# Nanobody mutations against a Planctomycetota acylphosphatase

Target, an acylphosphatase from Planctomycetota: MSETHPQSECQRVVVFYAGTVQGVGFRATTKRIAKNHAVTGWVRNEDDGRVQLQTQGNTQAVDGFLGEIASTLAHRIETMTKQAAPVQQDESDFSIQRKLWMQKWSN

Starting nanobody (both chains are numbered sequentially): QVQLQESGGGLVQAGGSLRLSCAASGSISSFLSLGWYRQAPGKQRELVAVIFGGRPHYADSVKGRFTISRDNAKNTVYLQMDSLRPEDTAVYYCNAERRDEYGEDYWGQGTQVTVSS

Predicted complex (target, then binder):
């Protein structure tokens, strides 16, 4: 009832990282960092060599999560882009996602 | 950390063949997937062929012309490319993904394939 402030509402972001970001433990490090923040989402390697992160939580949690990623992995990240996205219903954890073509050929 | 090194690229006339090799610095039997990607000038990198789930899989554009294989004893993945076309011109990259939950991807530096008409 008293927690209707806009600052506490859930937001979702889509982030792309470019640089030396695959083959260096980027996704595993991101998942470990996520445990320190009240966020859900996933992180995935892209075929173009980038890493995509999608994550949601309140603004403080998301900003803190992204800040810790940036500070921990600064030496790997050459560019980063961030874009707002609609909040996902029923997302309850933070996971590492498999590449899309693996889903296509898993059956 | 696993190192991947491609070789076997070069210049070839259309209709010709090349065999690419990707030597790994460690055992390849433990990986979830082993594959080849390519990137032509001005285009995004695309999957060409992959061994995943114990089976080879191919992009539609190369089916019947390309064959992926591996030799676990030599820690090497191969791409046999037959009936080459000018549109196969690209840098070819080897890729491996580990089986564990952290699923790190490893990339080679690439080898140039140029197919002249």
């Amino acid at each position: 009832m008293s927690e209707t402030h806009p600052q506490s509402e859930c937001q979702r972001v889509v982030v792309f990282y470019a640089g030396t970001v695959q083959g260096v433990g980027f996704r595993a490090t991101t998942k470990r960092i996520a445990k320190n923040h009240a966020v859900t989402g996933w992180v995935r390697n892209e075929d173009d060599g980038r890493v995509q992160l999608q994550t949601q939580g309140n603004t403080q949690a998301v900003d803190g999560f992204l800040g810790e990623i940036a500070s921990t992995l600064a030496h790997r990240i050459e560019t980063m882009t961030k874009q707002a996205a609609p909040v996902q219903q029923d997302e309850s954890d933070f996971s590492i996602q498999r590449k899309l073509w693996m889903q296509k050929w898993s059956n | 950390q696993v190192q991947l090194q491609e070789s076997g690229g070069g210049l070839v006339q259309a209709g010709g063949s090349l065999r690419l090799s990707c030597a790994a610095s460690g055992s390849i039997s433990s990986f979830l997937s082993l594959g080849w990607y390519r990137q032509a000038p001005g285009k995004q990198r695309e999957l060409v062929a992959v061994i995943f789930g114990g089976r080879p899989h191919y992009a539609d554009s190369v089916k019947g012309r390309f064959t992926i294989s591996r030799d676990n004893a030599k820690n090497t993945v191969y791409l046999q490319m037959d009936s080459l076309r000018p549109e196969d011109t690209a840098v070819y990259y080897c890729n491996a993904e580990r089986r564990d939950e952290y699923g790190e991807d490893y990339w080679g530096q690439g080898t140039q394939v140029t197919v002249s008409s």

All structures and binding changes described here are computational predictions, not experimental observations.

## p.Gly103Thr + p.Glu104Ile

In the binder's CDR3, Gly103 makes a backbone hydrogen bond to target Arg27, while Glu104 lies against target Gly23 and Gly25 and hydrogen-bonds to the Gly25 backbone. The variant ranks level with the incumbent (the best design so far, here the starting nanobody), which stays. Thr103 keeps the backbone bond, but Ile104 only grazes target Arg27. New contacts from binder Gln44 and Arg45 may offset the losses.

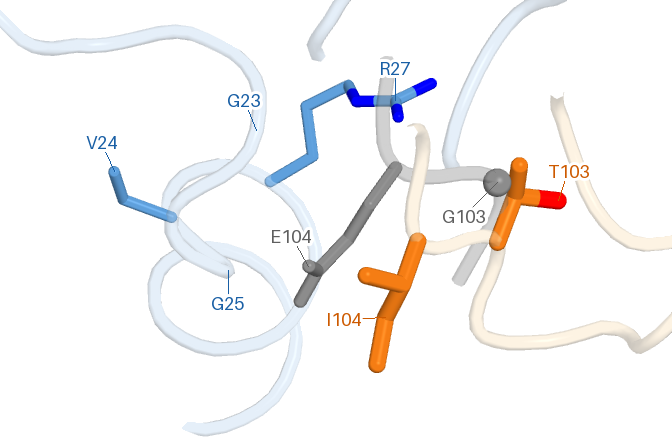
Close-up of p.Gly103Thr + p.Glu104Ile near target Gly23, Gly25 and Arg27, with old side chains gray, new ones orange and target residues blue. Dashes in these pictures mark polar contacts in a single prediction; some don't hold up in repeat predictions, and the text doesn't count them.

## p.Val50Met

Binder Val50, in CDR2, rests on Trp101 and Trp105 of a target helix. Methionine is computed to be neutral and is not kept. It touches only Trp101, but its flexible hydrophobic chain probably adapts to the space.

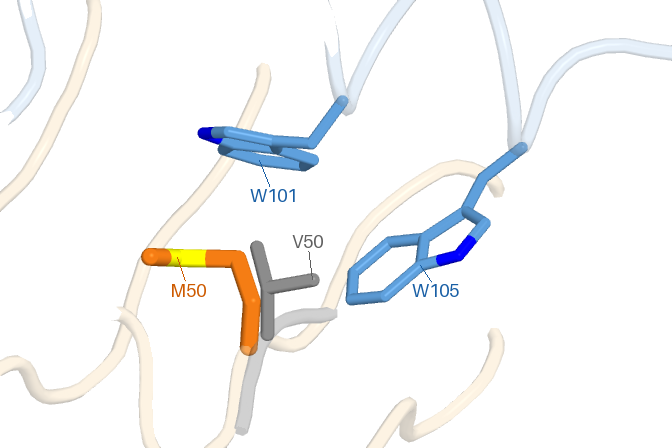
p.Val50Met beside target Trp101 and Trp105.

## p.Tyr102Leu

Tyr102 in the binder's CDR3 packs against target Ala28. The calculation has no clear preference, so tyrosine stays. Leucine contacts target Ala28 and Ile96, suggesting that an aliphatic side chain serves as well as a ring here.

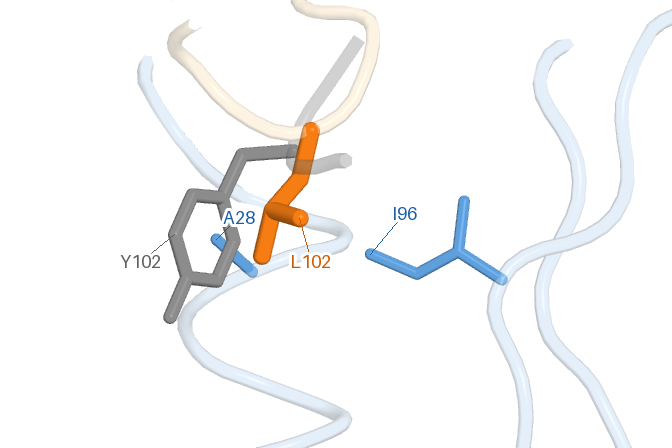
p.Tyr102Leu with target Ala28 and Ile96.

## p.Leu32Pro + p.Ser33Asn

In CDR1, binder Leu32 leans on target Met102, and Ser33 brushes target Trp101 and Met102. This variant ranks lower and is dropped. The model cannot place it on the target with confidence. Proline may distort the loop, but the two mutations cannot be judged separately.

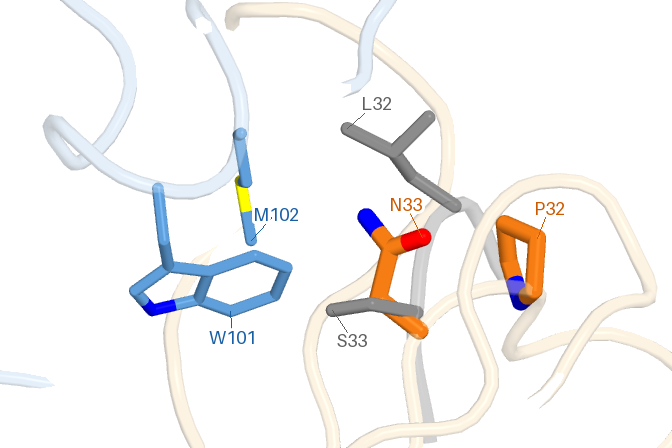
p.Leu32Pro + p.Ser33Asn near target Trp101 and Met102.

## p.Ser33Ile + p.Phe52Tyr

Binder Ser33 sits at the edge of target Trp101 and Met102, and CDR2 Phe52 covers both, along with target Trp105 and Ser106. The ranking is essentially unchanged, and the incumbent stands. Ile33 and Tyr52 each pack against Trp101 and Met102, and Tyr52 hydrogen-bonds to target Arg98. These gains may be canceled by losses, including the bonds from binder Tyr37 to target Asp47 and Trp101.

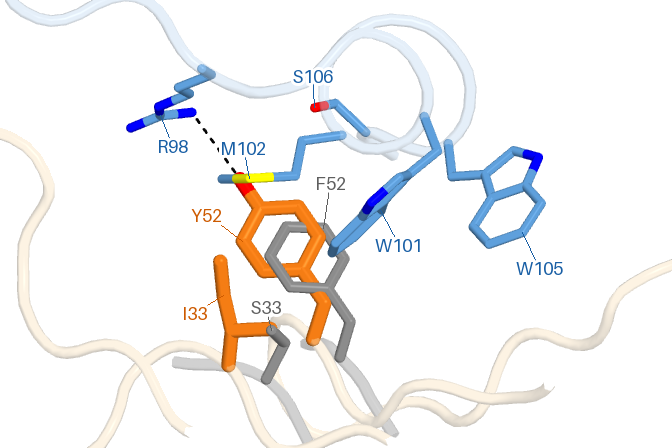
p.Ser33Ile + p.Phe52Tyr among target Arg98, Trp101, Met102 and Trp105.

## p.Glu97Asp

Binder Glu97, in CDR3, makes only marginal contact with target Arg27, Lys99 and Met102. Shortening it is computed to be neutral, so glutamate remains. Asp97 settles against Met102 and keeps the negative charge, which presumably suits these basic surroundings.

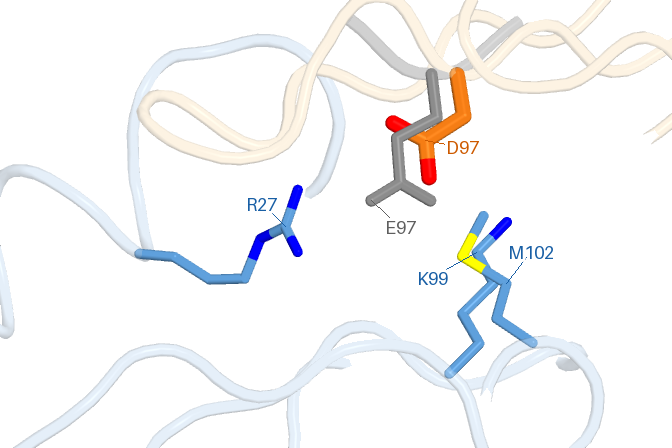
p.Glu97Asp with target Arg27, Lys99 and Met102.

## p.Gly103Ser

Binder Gly103 bonds to target Arg27 through its backbone. Serine is neither favored nor disfavored, and is not adopted. The same bond persists, as expected of an interaction that needs no side chain.

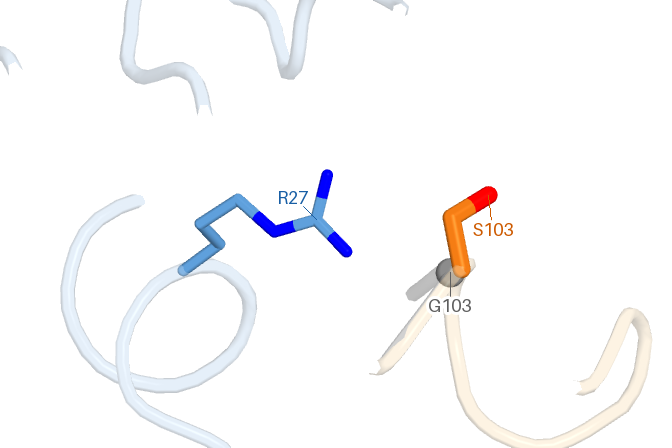
p.Gly103Ser next to target Arg27.

## p.Arg98His + p.Glu104Asp

Binder Arg98, in CDR3, has no stable contact with the target, while Glu104 lies on the target's Gly23–Gly25 loop. The pair ranks higher and becomes the incumbent. His98 makes a backbone hydrogen bond to target Arg98. Asp104 hydrogen-bonds to target Asn45 and to the backbone of target Gly23, Val24 and Gly25.

The shorter acid seems to fit a cradle of backbone amides, a common way for proteins to hold an anion. Removing an arginine near a basic surface could also help, and neither mutation is tested alone.

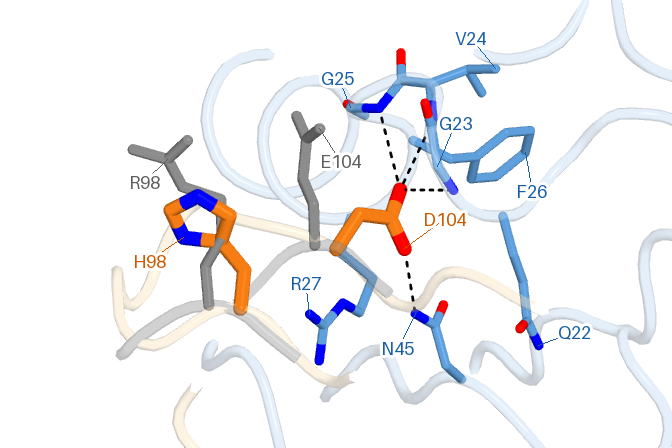
p.Arg98His + p.Glu104Asp with target Gln22 through Arg27 and Asn45.

## p.Ser33Ala

Binder Ser33 only skims target Trp101 and Met102. Alanine ranks alongside the incumbent and is not retained. It makes the same faint contacts, so the serine hydroxyl appears dispensable.

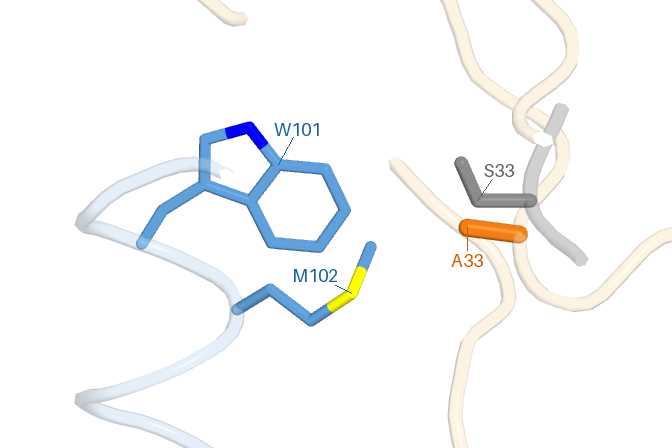
p.Ser33Ala beside target Trp101 and Met102.

## p.Gly103Tyr

Binder Gly103 still contributes its backbone bond to target Arg27. Tyrosine is strongly favored by the calculation and is carried forward. The bond remains, yet the ring has no target contact of its own. Elsewhere, binder Gln44 meets target Asp48 and binder Arg45 bonds to target Gln22.

Both contacts also appear in the neutral p.Gly103Thr + p.Glu104Ile variant, so they do not explain the large gain. Tyrosine may support the CDR3 conformation in a way that serine and threonine, tried on the starting design, do not.

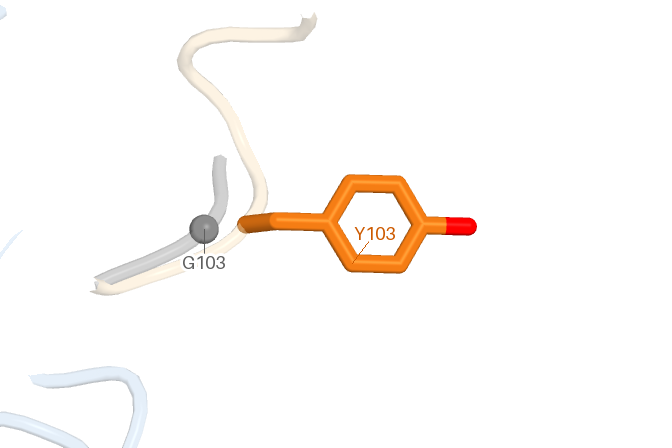
p.Gly103Tyr, with no target residue near enough to be drawn.

## p.Asp105Pro

Asp105, in the binder's CDR3, forms salt bridges with target Arg27 and Lys99. Proline is computed to be highly unfavorable and is rejected. It barely reaches target Gly23, Arg27 and Asn45, and both bridges are gone. Lost charge pairing is the likely cause, perhaps compounded by a constrained backbone.

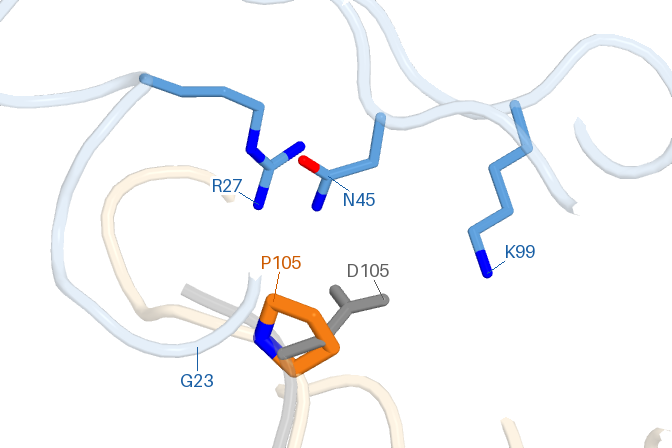
p.Asp105Pro with target Gly23, Arg27, Asn45 and Lys99.

## p.Asp105Thr

The same binder aspartate, paired with target Arg27 and Lys99, now becomes threonine. The variant ranks lower, so Asp105 stays. Thr105 packs against target Gln22 but cannot form salt bridges. Together with the proline result, this suggests that the position needs a negative charge.

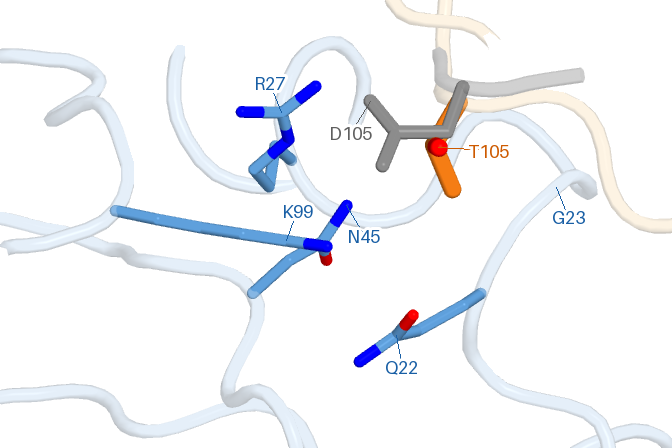
p.Asp105Thr with target Gln22, Arg27 and Lys99.

## p.Ser33Ile

Binder Ser33, lightly touching target Trp101 and Met102, changes to isoleucine on its own. The calculation strongly disfavors this, and serine is kept. Ile33 packs on Met102, but neighboring binder Leu32 loses its hold on target Arg98 and Met102, and binder Tyr37 loses its bond to target Asp47.

Crowding is plausible. However, isoleucine is tolerated alongside Tyr52 in the starting design, with similar losses, so its cost seems to depend on the surrounding sequence.

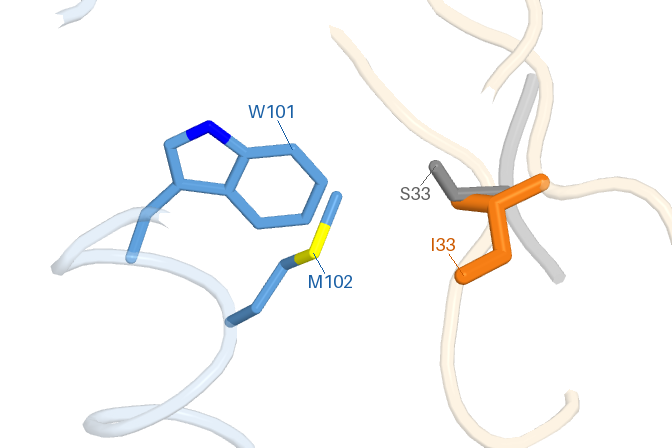
p.Ser33Ile near target Trp101 and Met102.

## p.Ser33Gly + p.Arg99Ile

Binder Ser33 borders target Trp101 and Met102, and binder Arg99, in CDR3, makes a backbone bond to target Arg98. The variant ranks far lower and is discarded. Ile99 preserves the bond, Gly33 grazes only Met102, and binder Leu32 leaves target Arg98. These modest changes do not account for the drop, and either mutation might disturb its loop.

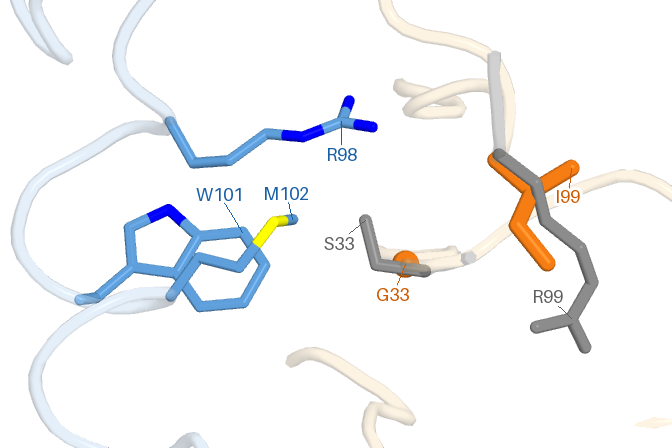
p.Ser33Gly + p.Arg99Ile with target Arg98, Trp101 and Met102.

## p.Glu101Asp

Binder Glu101, in CDR3, pairs with target Lys31 and lies against target Ile96. Aspartate makes no appreciable difference to the ranking, so the incumbent holds. It retains the Ile96 contact without the salt bridge, suggesting that this bridge contributes little.

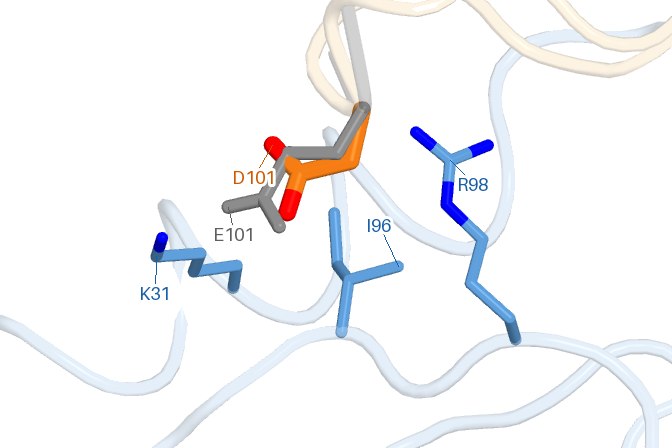
p.Glu101Asp with target Lys31, Ile96 and Arg98.

## p.Leu32Phe + p.Phe52Leu

Binder Leu32 contacts target Arg98 and Met102, while binder Phe52 spans target Trp101, Met102, Trp105 and Ser106. The swap is computed to be very unfavorable and is not kept. Phe32 adds Ser106, but Leu52 reaches only Met102 and Trp105, and binder Tyr37 no longer bonds to Trp101. The tryptophan-rich surface may need a ring at position 52, although the added bulk at 32 could also be responsible.

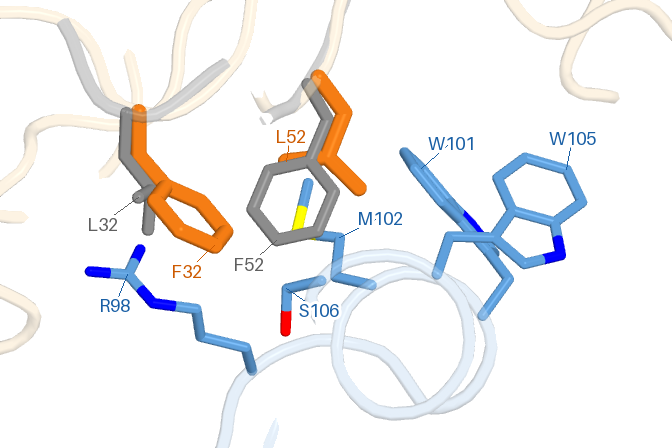
p.Leu32Phe + p.Phe52Leu against target Arg98, Trp101, Met102, Trp105 and Ser106.

## p.Glu97Asp

In the current incumbent, binder Glu97 packs against target Arg98 and forms a salt bridge with it. Aspartate again ranks about the same and is not adopted. It pairs with target Lys99 instead, while binder Asp105 loses its bridge to target Arg27. This basic patch apparently accepts more than one arrangement of acids.

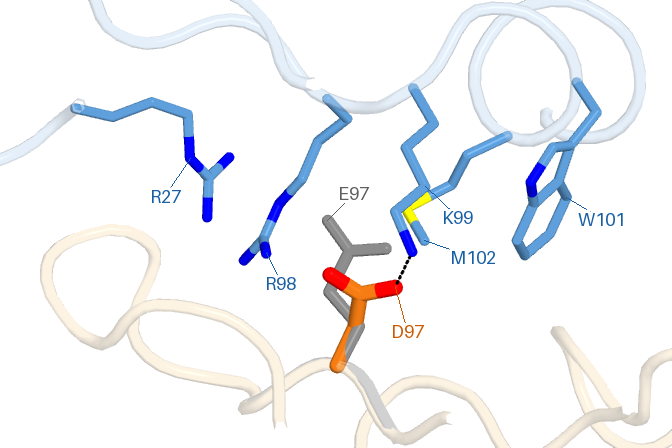
p.Glu97Asp among target Arg27, Arg98, Lys99 and Met102.

## p.Val50Trp

Binder Val50 sits against target Trp101 and Trp105. With tryptophan the design ranks much lower, so valine remains. Trp50 touches only Trp101, and several other contacts vanish, including the bond from binder Tyr37 to that residue. Methionine also gives up Trp105 without penalty, so the likelier problem is a rigid, bulky ring displacing its neighbors.

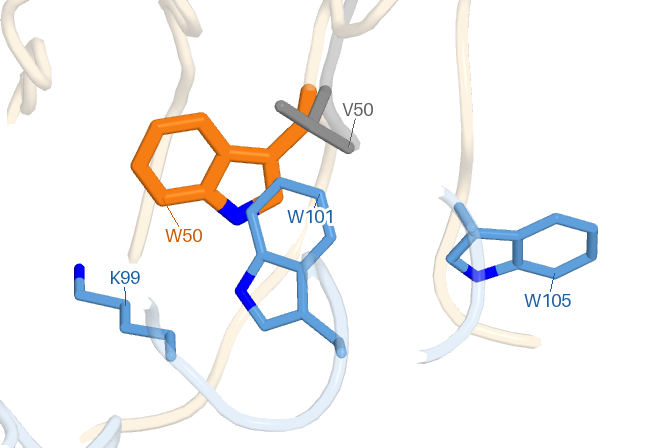
p.Val50Trp with target Lys99, Trp101 and Trp105.

## p.Tyr102Leu

Binder Tyr102 now packs against target Lys31 and hydrogen-bonds to it. Leucine is favored by the calculation, giving a new incumbent. It only brushes target Ala28 and Ile96, so direct contacts do not explain the gain. Since the same mutation is neutral in the starting design, its benefit probably depends on the intervening CDR3 changes.

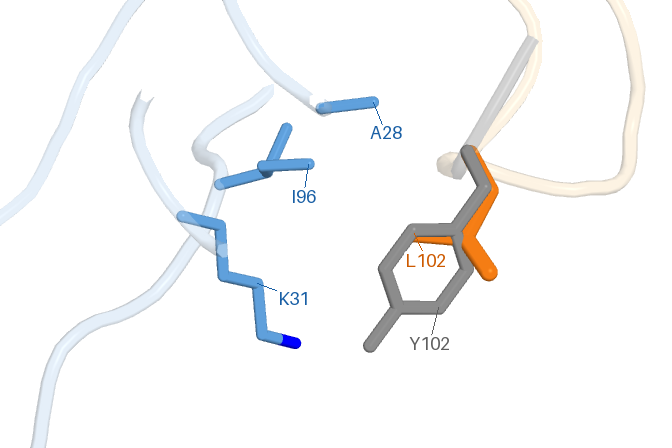
p.Tyr102Leu with target Ala28, Lys31 and Ile96.

## The resulting design

The best design carries p.Arg98His + p.Tyr102Leu + p.Gly103Tyr + p.Glu104Asp, all in CDR3. It ranks far higher than the starting nanobody, and its interface is predicted with confidence.

Final sequence: QVQLQESGGGLVQAGGSLRLSCAASGSISSFLSLGWYRQAPGKQRELVAVIFGGRPHYADSVKGRFTISRDNAKNTVYLQMDSLRPEDTAVYYCNAEHRDELYDDYWGQGTQVTVSS

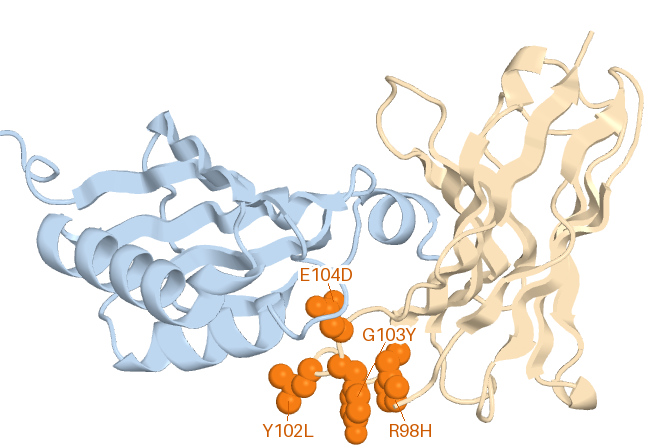
The final complex, with the target pale blue, the binder pale orange and side chains that differ from the start as orange spheres.

## What the predictions favor

The predictions favor acids at the end of CDR3. Binder Asp104 bonds to the target backbone from Gly23 to Phe26 and pairs with target Arg27, while binder Asp105 bridges target Arg27 and Lys99. Either acid is tolerated at binder positions 97 and 101. Tyr103 and Leu102 are preferred in this version of the loop, possibly for its shape, and His98 is supported only together with Asp104.

The target's Trp101–Met102–Trp105 surface is best met by fitted hydrophobic side chains: leucine at binder position 32, a modestly sized residue at 50 and probably an aromatic at 52, with serine or alanine at 33. Binder Leu47 and His57 complete this patch, and framework Tyr37, Gln44 and Arg45 contact the target near Asp47 and Asp48, though none of these five is varied.

The calculations argue against removing the charge at binder position 105, placing tryptophan at 50 or introducing isoleucine alone at 33. The pairs Pro32 with Asn33, Gly33 with Ile99, and Phe32 with Leu52 are also best avoided.